# Recognition of ZapA by a nanobody

ZapA is a bacterial cell division protein that associates with FtsZ at the division ring.

Target sequence: MSEDGNQIKITIFGQEYSVKAPADPTYIKKIAEYVDSKMREVQAGFSSTQSSNRIAILSAMNITDELFNARKKGDSEEIDVEEKITSLIELIDDSV

Starting nanobody: QVQLVESVGGLVQPGDSLRLSCAASGPTSLIRSMAWFRQVPGKEREFVSHIGRDGGPNYADSVEGRFTISRDSAKRTVYLQMNTLAPEDTAAYYCAAAARLFFSPGNPNGYDSWGQGTLVTVSS

The predicted pose of the binder on its target:
């Protein structure tokens, strides 16, 4: 496989990049589209004009907050499932 | 999709107080902050107040000292206590919610969900 066969062209915030990744090109483009949308949200959501570097940093911070919040939600769902399993076990034991 | 429903507003006299509430439903765990905006017909939407899930309140200069924003995090409800109301406070009041943490609270474009609005009229 040539290195050219692994290159994927993406556009983020009006700039084109060629990236190499051992992953599905469709998935890499999905990541790029998500980053692009987050950068445009930052641009629209602040009162003053920001440099593209600052927009990228703020976008990464918002994505990281989203990630940490998703991990917290996952933990809560695991707790709820365990409570339901425990309740079912108690019901079965009572039926003996 | 977070849904926001404001309480019924009202008609009051100058100097009166009024409390608005806004209840959020749906995937409320995504909410990072909530805010109140207001709009007079023919004018742009104006920031009133903002409160973060883990942060303190912010106010527009025109309402600071008279209005208080608070929340009941258990029910995902935000309140706006409006004291010393004046005719200039007459407007449609909108509740808003943001799913992102970092943005300018006074910019309407930072908010992902909006209520339908509730009318507050202070007689002149």
């Amino acid at each position: 496989m040539s290195e050219d066969g692994n290159q994927i062209k993406i556009t983020i915030f009006g700039q084109e990049y060629s990236v190499k990744a051992p992953a599905d090109p469709t998935y890499i483009k999905k990541i790029a589209e998500y980053v692009d949308s987050k950068m445009r949200e930052v641009q629209a959501g602040f009162s003053s004009t920001q440099s593209s570097n600052r927009i990228a940093i703020l976008s990464a911070m918002n994505i990281t907050d989203e990630l940490f919040n998703a991990r917290k939600k996952g933990d809560s769902e695991e707790i709820d499932v365990e409570e339901k399993i425990t309740s079912l076990i108690e019901l079965i034991d009572d039926s003996v | 999709q977070v849904q926001l429903v404001e309480s019924v507003g009202g008609l009051v006299q100058p100097g009166d107080s009024l409390r608005l509430s806004c209840a959020a439903s749906g995937p409320t765990s995504l909410i990072r902050s909530m805010a109140w905006f207001r709009q007079v017909p023919g004018k742009e939407r104006e920031f009133v107040s903002h409160i973060g899930r883990d942060g303190g309140p912010n106010y527009a200069d025109s309402v600071e000292g008279r209005f208080t924003i608070s929340r009941d995090s258990a029910k995902r409800t935000v309140y706006l206590q409006m004291n010393t109301l004046a005719p200039e406070d007459t407007a449609a009041y909108y509740c808003a919610a943001a799913a992102r943490l970092f943005f300018s609270p006074g910019n309407p474009n930072g908010y992902d969900s909006w209520g339908q609005g509730t009318l507050v009229t202070v007689s002149s």

The site is largely helical, running from ZapA Lys38 to Gly45 and from Leu58 to Lys73, with Phe46 and Ser47 in a loop between these stretches. The starting nanobody engages it mainly through CDR3, supported by CDR1 and CDR2.

All structures and effects on binding described here are computed, not measured. Numbering is sequential along each chain and follows no antibody scheme. Each candidate carries substitutions in the incumbent, the best nanobody so far, and target residues are marked as ZapA's.

## 1. Positions 101, 103 and 110

With p.Leu101Phe, p.Phe103Met and p.Gly110Tyr, all in CDR3, predicted affinity falls sharply. Leu101 originally rests against ZapA Asp65 and hydrogen-bonds through its backbone to ZapA Asn62, while Phe103 and Gly110 only graze ZapA Gly45. The candidate has no reliable binding geometry, so crowding by the new rings is only a conjecture. The starting design remains the incumbent.

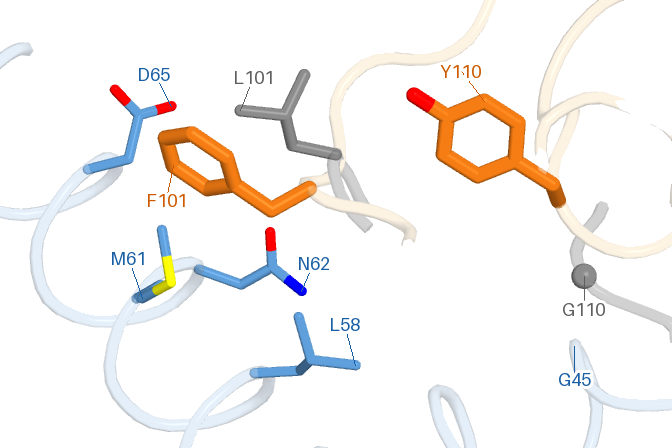
p.Leu101Phe and p.Gly110Tyr, with old side chains gray, new ones orange, and ZapA residues, including Gly45, Asn62 and Asp65, blue. The close-ups each come from a single predicted structure, whose polar contacts are dashed; some don't hold up in repeat predictions, and the text doesn't count them.

## 2. Positions 100, 104 and 107

Together, p.Arg100Leu, p.Ser104Glu and p.Asn107Val are predicted to stabilize the complex greatly. Arg100 contacts only ZapA Glu41, whereas Leu100 gives up a hydrogen bond to that residue's backbone and lies across ZapA Glu41, Val42 and Asn62. Glu104 keeps serine's bonds to the backbone of ZapA Gly45 and Ser47 and adds one to the Ser47 side chain. Val107 trades asparagine's hydrogen bonds for broader packing along ZapA Gly45, Phe46 and Ser47.

Elsewhere, Phe103 settles against ZapA Gly45, and Arg53 loses both its hydrogen bond to ZapA Asn69 and its proximity to the like-charged ZapA Lys72. Wider nonpolar coverage plausibly contributes, although no substitution is tested alone. This candidate becomes the incumbent.

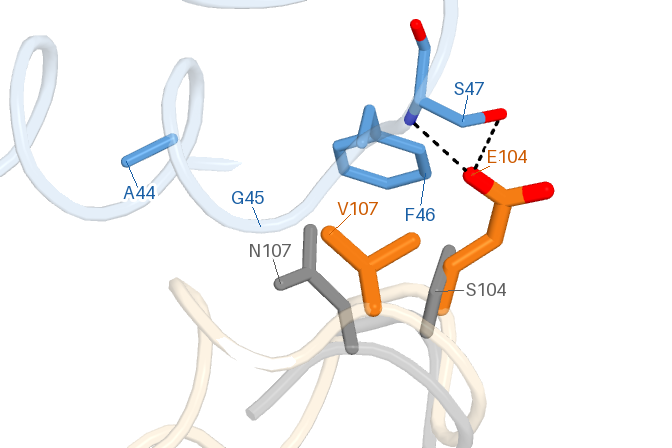
p.Ser104Glu and p.Asn107Val beside ZapA Ala44, Gly45, Phe46 and Ser47.

## 3. Positions 102, 103 and 104

Predicted affinity falls steeply with p.Phe102Ser, p.Phe103Leu and p.Glu104Arg. In the incumbent, Phe102 lies against ZapA Met61 and Asn62. Serine offers far less surface, and arginine cannot accept hydrogen bonds as the Glu104 carboxylate can. Either could matter, but the candidate cannot be placed with confidence.

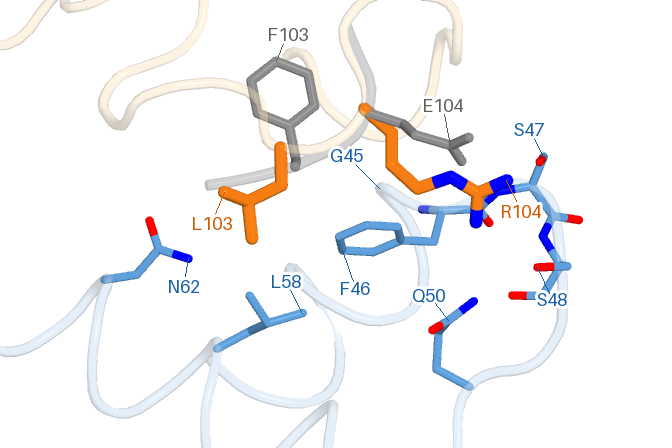
p.Glu104Arg and p.Phe103Leu, overlaid on the incumbent's pose, near ZapA Gly45, Phe46 and Ser47.

## 4. Positions 101, 102 and 103

The combination p.Leu101Met, p.Phe102Leu and p.Phe103Pro is predicted to destabilize the complex severely. Both aromatic rings disappear, and proline constrains the backbone next to its hydrogen bonds with ZapA Asn62. No dependable pose emerges, suggesting that hydrophobicity alone is insufficient here.

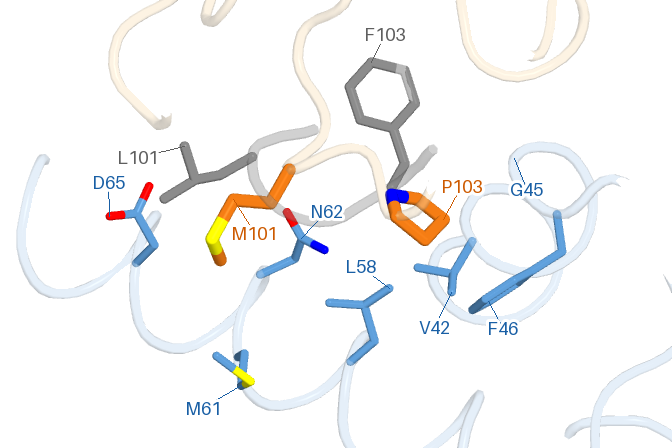
p.Leu101Met and p.Phe103Pro with ZapA Gly45, Asn62 and Asp65.

## 5. Positions 100, 101 and 102

A large fall in predicted affinity follows p.Leu100Thr, p.Leu101Met and p.Phe102Tyr. Threonine is shorter and more polar than the leucine that reaches ZapA Val42, and tyrosine adds a hydroxyl to the ring beside ZapA Met61. The new arrangement is too uncertain to reveal which contacts suffer.

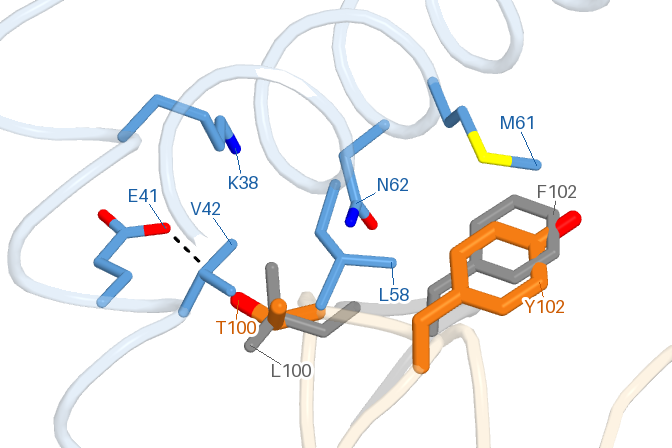
p.Phe102Tyr and p.Leu100Thr near ZapA Glu41, Val42, Met61 and Asn62.

## 6. Positions 99, 109 and 112

With p.Ala99Glu, p.Asn109Gly and p.Asp112Arg, predicted affinity rises. Asp112 has no steady partner, but Arg112 forms a salt bridge with ZapA Glu41, while also approaching the positive ZapA Lys38. Gly109 gives up asparagine's packing against ZapA Ala44, and position 99 makes no lasting contact before or after. The salt bridge is the likeliest explanation, though it is not isolated. All three substitutions pass into the new incumbent.

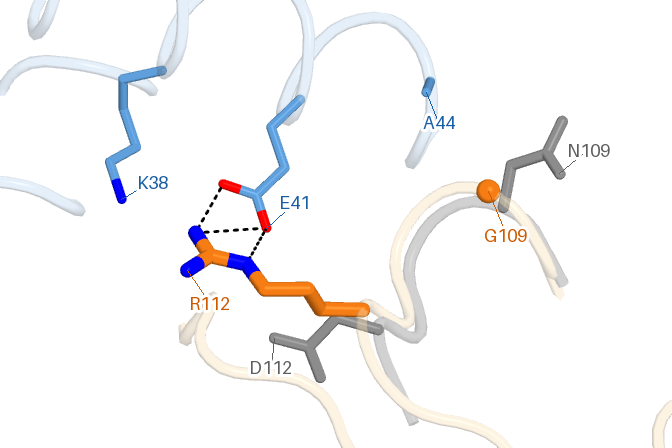
p.Asn109Gly and p.Asp112Arg with ZapA Lys38, Glu41 and Ala44.

## 7. Positions 101, 102 and 110

Introducing p.Leu101Tyr, p.Phe102Glu and p.Gly110Ile is predicted to destabilize the complex strongly. A carboxylate replaces the ring against ZapA Met61, and a branched side chain appears where glycine skims ZapA Ala44 and Gly45. Charge burial or crowding could be responsible, but there is no trustworthy pose to inspect.

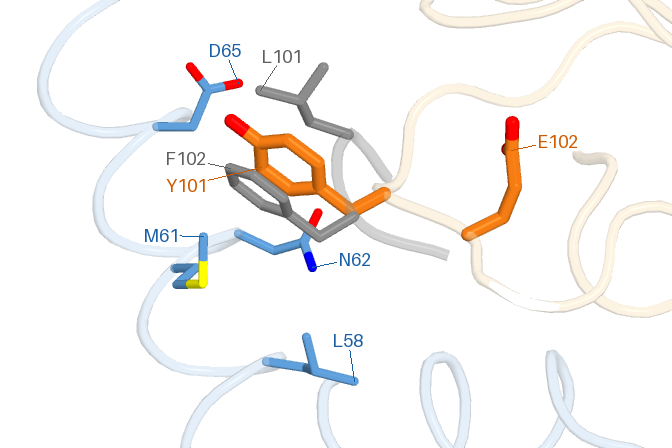
p.Leu101Tyr and p.Phe102Glu beside ZapA Met61, Asn62 and Asp65.

## 8. Positions 53, 103 and 110

For p.Arg53Leu, p.Phe103Ser and p.Gly110Tyr, predicted affinity falls sharply. CDR2 position 53 loses only a glancing contact with ZapA Asn69. Ser103 still meets ZapA Gly45, and Tyr110 remains as peripheral as glycine. These small differences do not explain so large a loss.

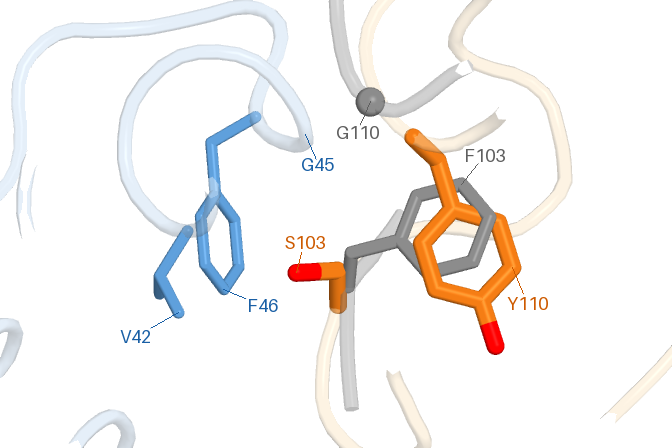
p.Phe103Ser and p.Gly110Tyr near ZapA Val42, Gly45 and Phe46.

## 9. Positions 101, 102 and 109

The substitutions p.Leu101Lys, p.Phe102Tyr and p.Gly109Ser are predicted to destabilize the complex. Lys101 and Tyr102 preserve their predecessors' contacts, with no salt bridge from the lysine to ZapA Asp65. Ser109 adds a hydrogen bond to the backbone of ZapA Ala44, and Arg32 gains packing against ZapA Asn69. The cost of stripping water from the new polar groups may outweigh these additions.

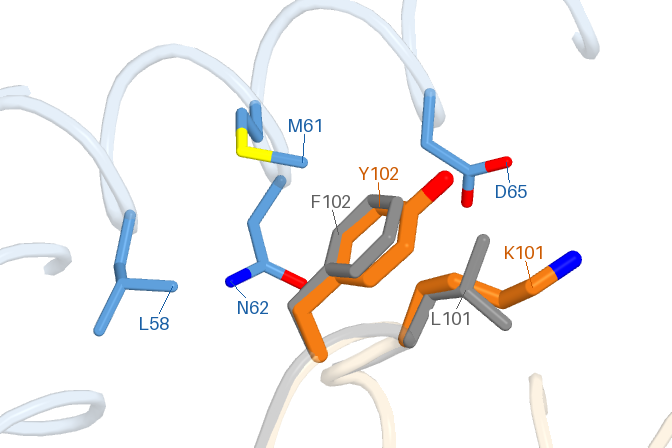
p.Phe102Tyr and p.Leu101Lys with ZapA Met61, Asn62 and Asp65.

## 10. Positions 32, 103 and 109

Predicted affinity falls far below the incumbent's with p.Arg32Asp, p.Phe103Leu and p.Gly109Ala. Arg32 in CDR1 normally forms a salt bridge with ZapA Asp65, which aspartate would be expected to repel. That remains an inference, since the candidate's placement is unresolved and the ring against ZapA Gly45 is also removed.

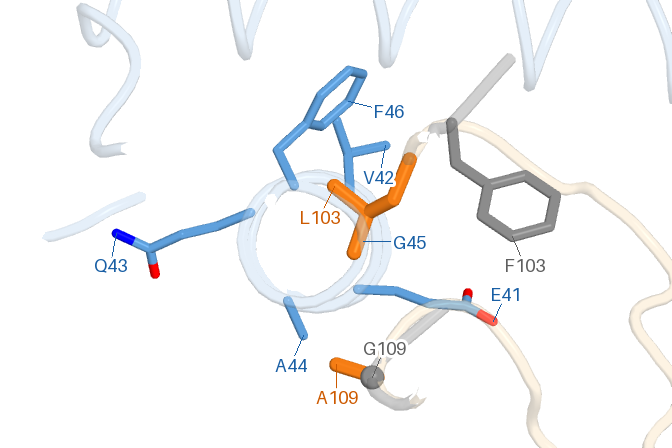
p.Phe103Leu and p.Gly109Ala, overlaid on the incumbent's pose, near ZapA Glu41, Ala44 and Gly45.

## 11. Positions 100, 109 and 112

When p.Leu100Ile, p.Gly109Asn and p.Arg112Ser are combined, predicted affinity falls. Ile100 retains leucine's partners, Asn109 regains ZapA Ala44, and Arg32 meets ZapA Asn69. Ser112, however, loses the salt bridge to ZapA Glu41, which now has the nanobody's acidic Glu99 nearby. This supports a useful role for Arg112 without proving it.

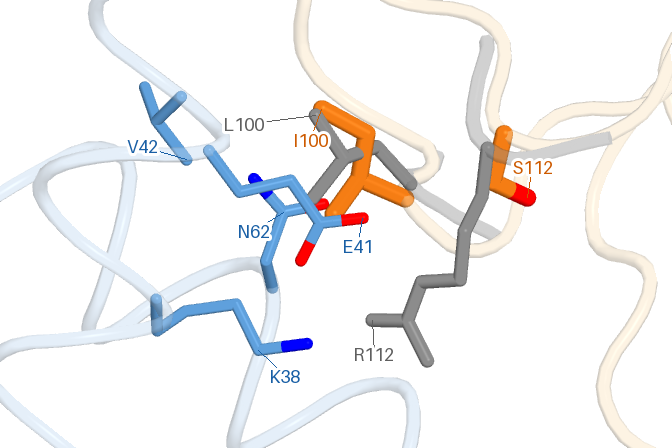
p.Leu100Ile and p.Arg112Ser beside ZapA Lys38, Glu41, Val42 and Asn62.

## 12. Positions 29, 32 and 101

The set p.Ser29Ala, p.Arg32Tyr and p.Leu101Arg is predicted to destabilize the complex greatly. Position 29 stays marginal. Tyr32 only brushes ZapA Asp65, and Arg101 takes over the salt bridge while keeping leucine's contacts. An ion pair supplied from another position is apparently not enough to compensate.

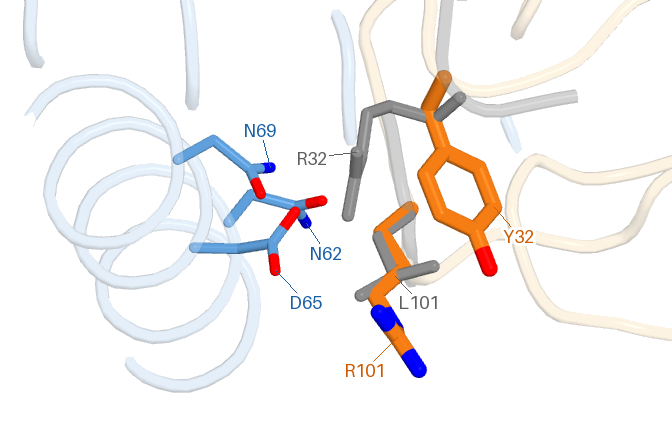
p.Leu101Arg and p.Arg32Tyr with ZapA Asn62, Asp65 and Asn69.

## 13. Positions 104, 107 and 112

With p.Glu104Val, p.Val107Glu and p.Arg112Leu, predicted affinity falls steeply. Val104 keeps the main-chain bond to ZapA Gly45 but loses the hydrogen bonds to ZapA Ser47. Leu112 touches ZapA Glu41 without pairing with its charge, and Glu107 brings a charge to the surface valine covered. Packing largely survives, which points to mismatched polarity as the cause.

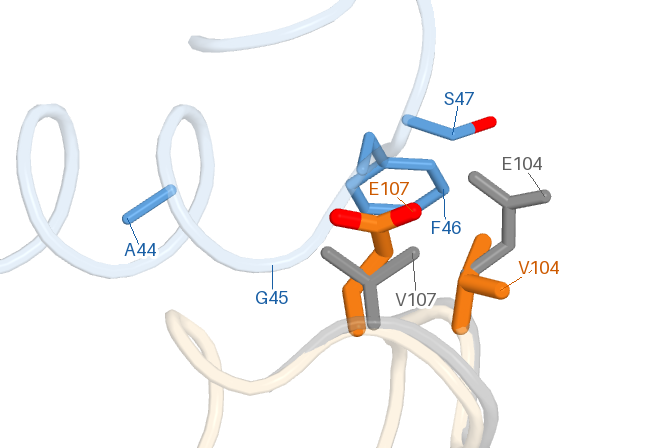
p.Val107Glu and p.Glu104Val near ZapA Gly45, Phe46 and Ser47.

## 14. Positions 29, 32 and 103

Strong destabilization is predicted for p.Ser29Arg, p.Arg32Lys and p.Phe103Tyr. Lys32 and Tyr103 keep the existing contacts, but Arg29 approaches the like-charged ZapA Lys73. CDR3 contacts also shift: Leu100 and Phe102 lose their hold on ZapA Asn62, including Phe102's backbone hydrogen bond, while Leu101 packs against that residue and Phe102 reaches ZapA Leu58. Repulsion and rearrangement may both contribute.

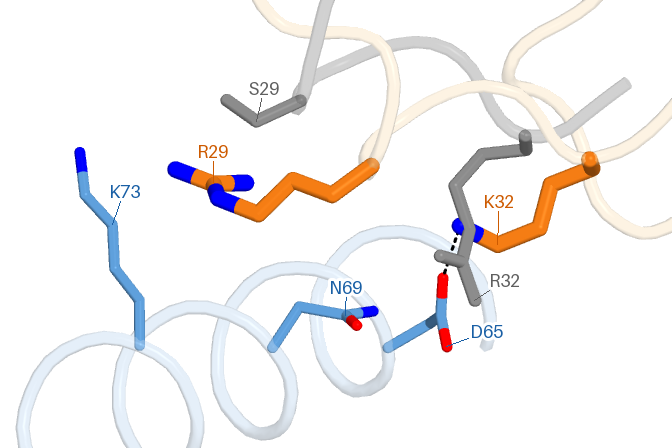
p.Ser29Arg and p.Arg32Lys beside ZapA Asp65, Asn69 and Lys73.

## 15. Positions 32, 100 and 101

Predicted affinity falls heavily with p.Arg32Tyr, p.Leu100Ile and p.Leu101Asn. Ile100 again packs as leucine does. Tyr32 rests on ZapA Asp65 and hydrogen-bonds to ZapA Asn69, while Asn101 hydrogen-bonds to ZapA Asp65. These bonds appear to be poor replacements for Arg32's salt bridge and Leu101's packing.

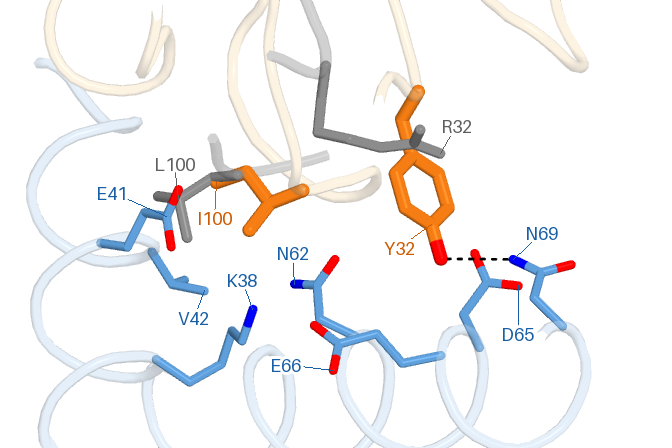
p.Leu100Ile and p.Arg32Tyr with ZapA Glu41, Val42, Asp65 and Asn69.

## 16. Positions 100, 107 and 109

Together, p.Leu100Ala, p.Val107Asp and p.Gly109Asn are predicted to destabilize the complex severely. Alanine lacks leucine's reach toward ZapA Val42, and aspartate puts a charge where valine covers ZapA Gly45 to Ser47. Lost nonpolar packing is a reasonable guess, although no well-defined complex is obtained.

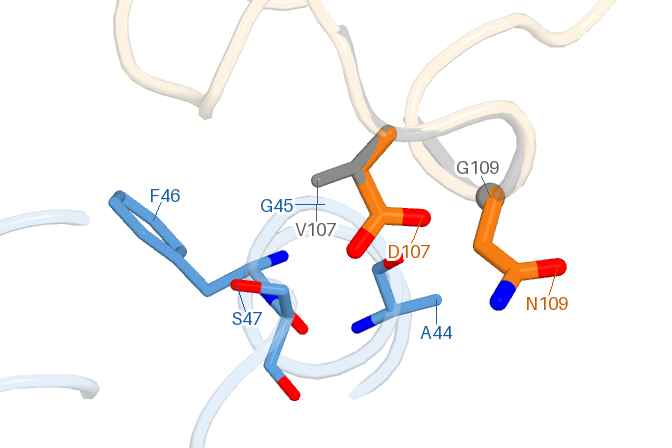
p.Val107Asp and p.Gly109Asn, overlaid on the incumbent's pose, near ZapA Ala44 to Ser47.

## 17. Positions 100, 101 and 102

For p.Leu100Glu, p.Leu101Glu and p.Phe102Tyr, the fall in predicted affinity is large. Glu100 gains a salt bridge to ZapA Lys38 and a hydrogen bond to ZapA Asn62, but leaves ZapA Val42 and sits near the acidic ZapA Glu41. Glu101 likewise confronts ZapA Asp65, while Tyr102 retains phenylalanine's contacts. Repulsion and lost packing probably outweigh the gains.

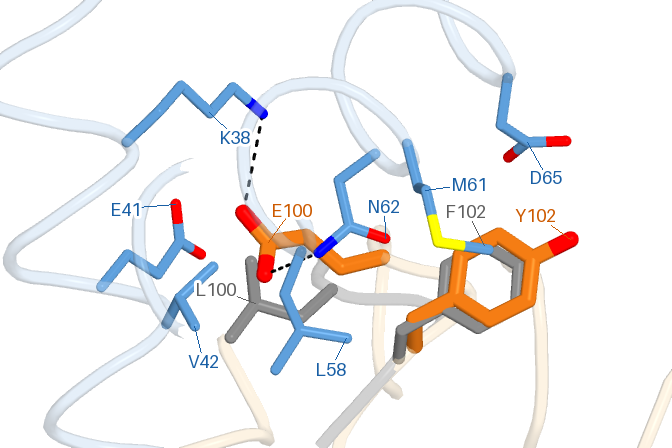
p.Leu100Glu and p.Phe102Tyr beside ZapA Lys38, Glu41, Met61 and Asn62.

## 18. Positions 32, 103 and 109

Combining p.Arg32Val, p.Phe103Ile and p.Gly109Ala is predicted to destabilize the complex strongly. The salt bridge to ZapA Asp65 disappears, Ile103 scarcely reaches ZapA Gly45, and Phe102 loses its packing and hydrogen bond with ZapA Asn62. New packing by Ala109 on ZapA Ala44 and Leu101 on ZapA Asn62 does not compensate. The resemblance to candidate 14 suggests that Arg32 or Phe103 helps position Phe102.

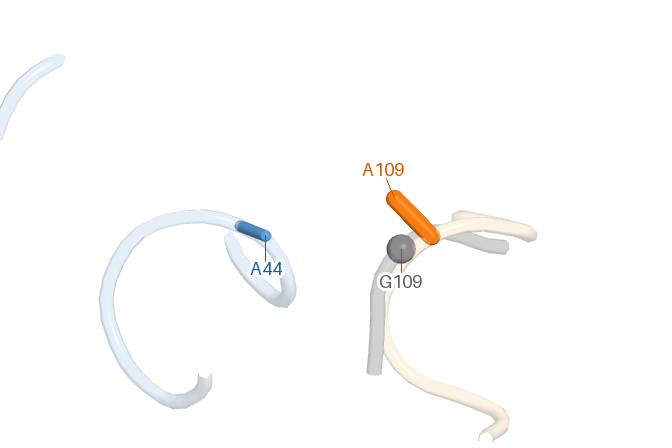
p.Gly109Ala next to ZapA Ala44.

## 19. Positions 53, 101 and 102

With p.Arg53Tyr, p.Leu101Arg and p.Phe102Trp, predicted affinity falls. Tyr53 has no steady partner, and Arg101 keeps leucine's contacts, here without a salt bridge. Trp102 retains ZapA Met61 and Asn62 and extends to ZapA Asp65. The larger ring is accommodated, and the contacts offer no clear reason for the decline.

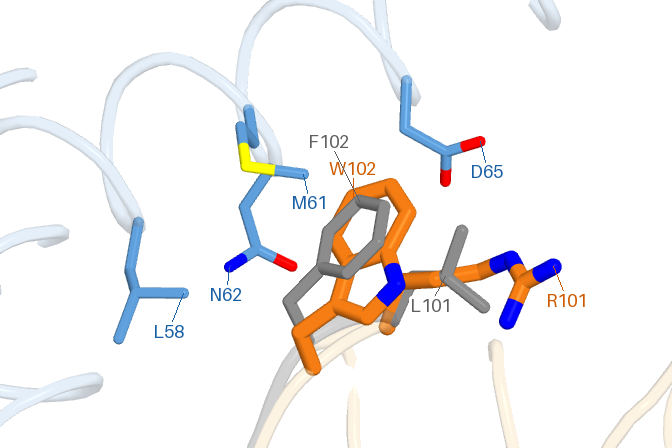
p.Phe102Trp and p.Leu101Arg with ZapA Met61, Asn62 and Asp65.

## What ZapA asks of a binder

Candidate 6 is the best design overall, with predicted affinity far above that of the starting nanobody. It carries p.Arg100Leu, p.Ser104Glu and p.Asn107Val from candidate 2, plus p.Ala99Glu, p.Asn109Gly and p.Asp112Arg, and its interface is modelled with confidence.

Final nanobody: QVQLVESVGGLVQPGDSLRLSCAASGPTSLIRSMAWFRQVPGKEREFVSHIGRDGGPNYADSVEGRFTISRDSAKRTVYLQMNTLAPEDTAAYYCAAAELLFFEPGVPGGYRSWGQGTLVTVSS

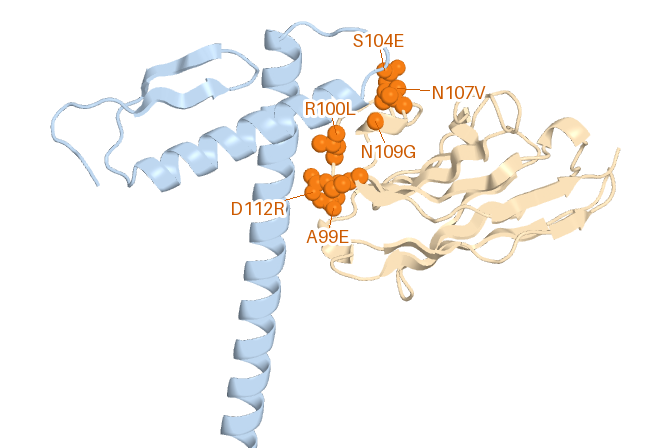
The whole final complex, with ZapA pale blue, the nanobody pale orange, and side chains that differ from the start as orange spheres.

The predictions favor a nonpolar CDR3 core held by backbone hydrogen bonds. Leu100 covers ZapA Glu41, Val42 and Asn62. Leu101 and Phe102 rest against ZapA Asp65 and Met61, respectively, while their backbones bond to ZapA Asn62. Along ZapA Gly45 to Ser47, the preferred side chains are phenylalanine at 103, a hydrogen-bonding glutamate at 104 and a compact, nonpolar valine at 107. Arginines at 32 and 112 flank this core and pair with ZapA Asp65 and Glu41.

Because substitutions always come in groups, preferences at single positions are inferences. The predictions disfavor acidic residues at 32, 100, 101, 102 and 107, short side chains at 100, nonaromatic ones at 102, bulk at 110, and a positive charge at 29 beside ZapA Lys73. Every candidate that replaces Arg32 or Phe103, even conservatively, loses much predicted affinity. Overall, the predictions favor preserving the nonpolar core and its flanking salt bridges over adding polar contacts at their expense.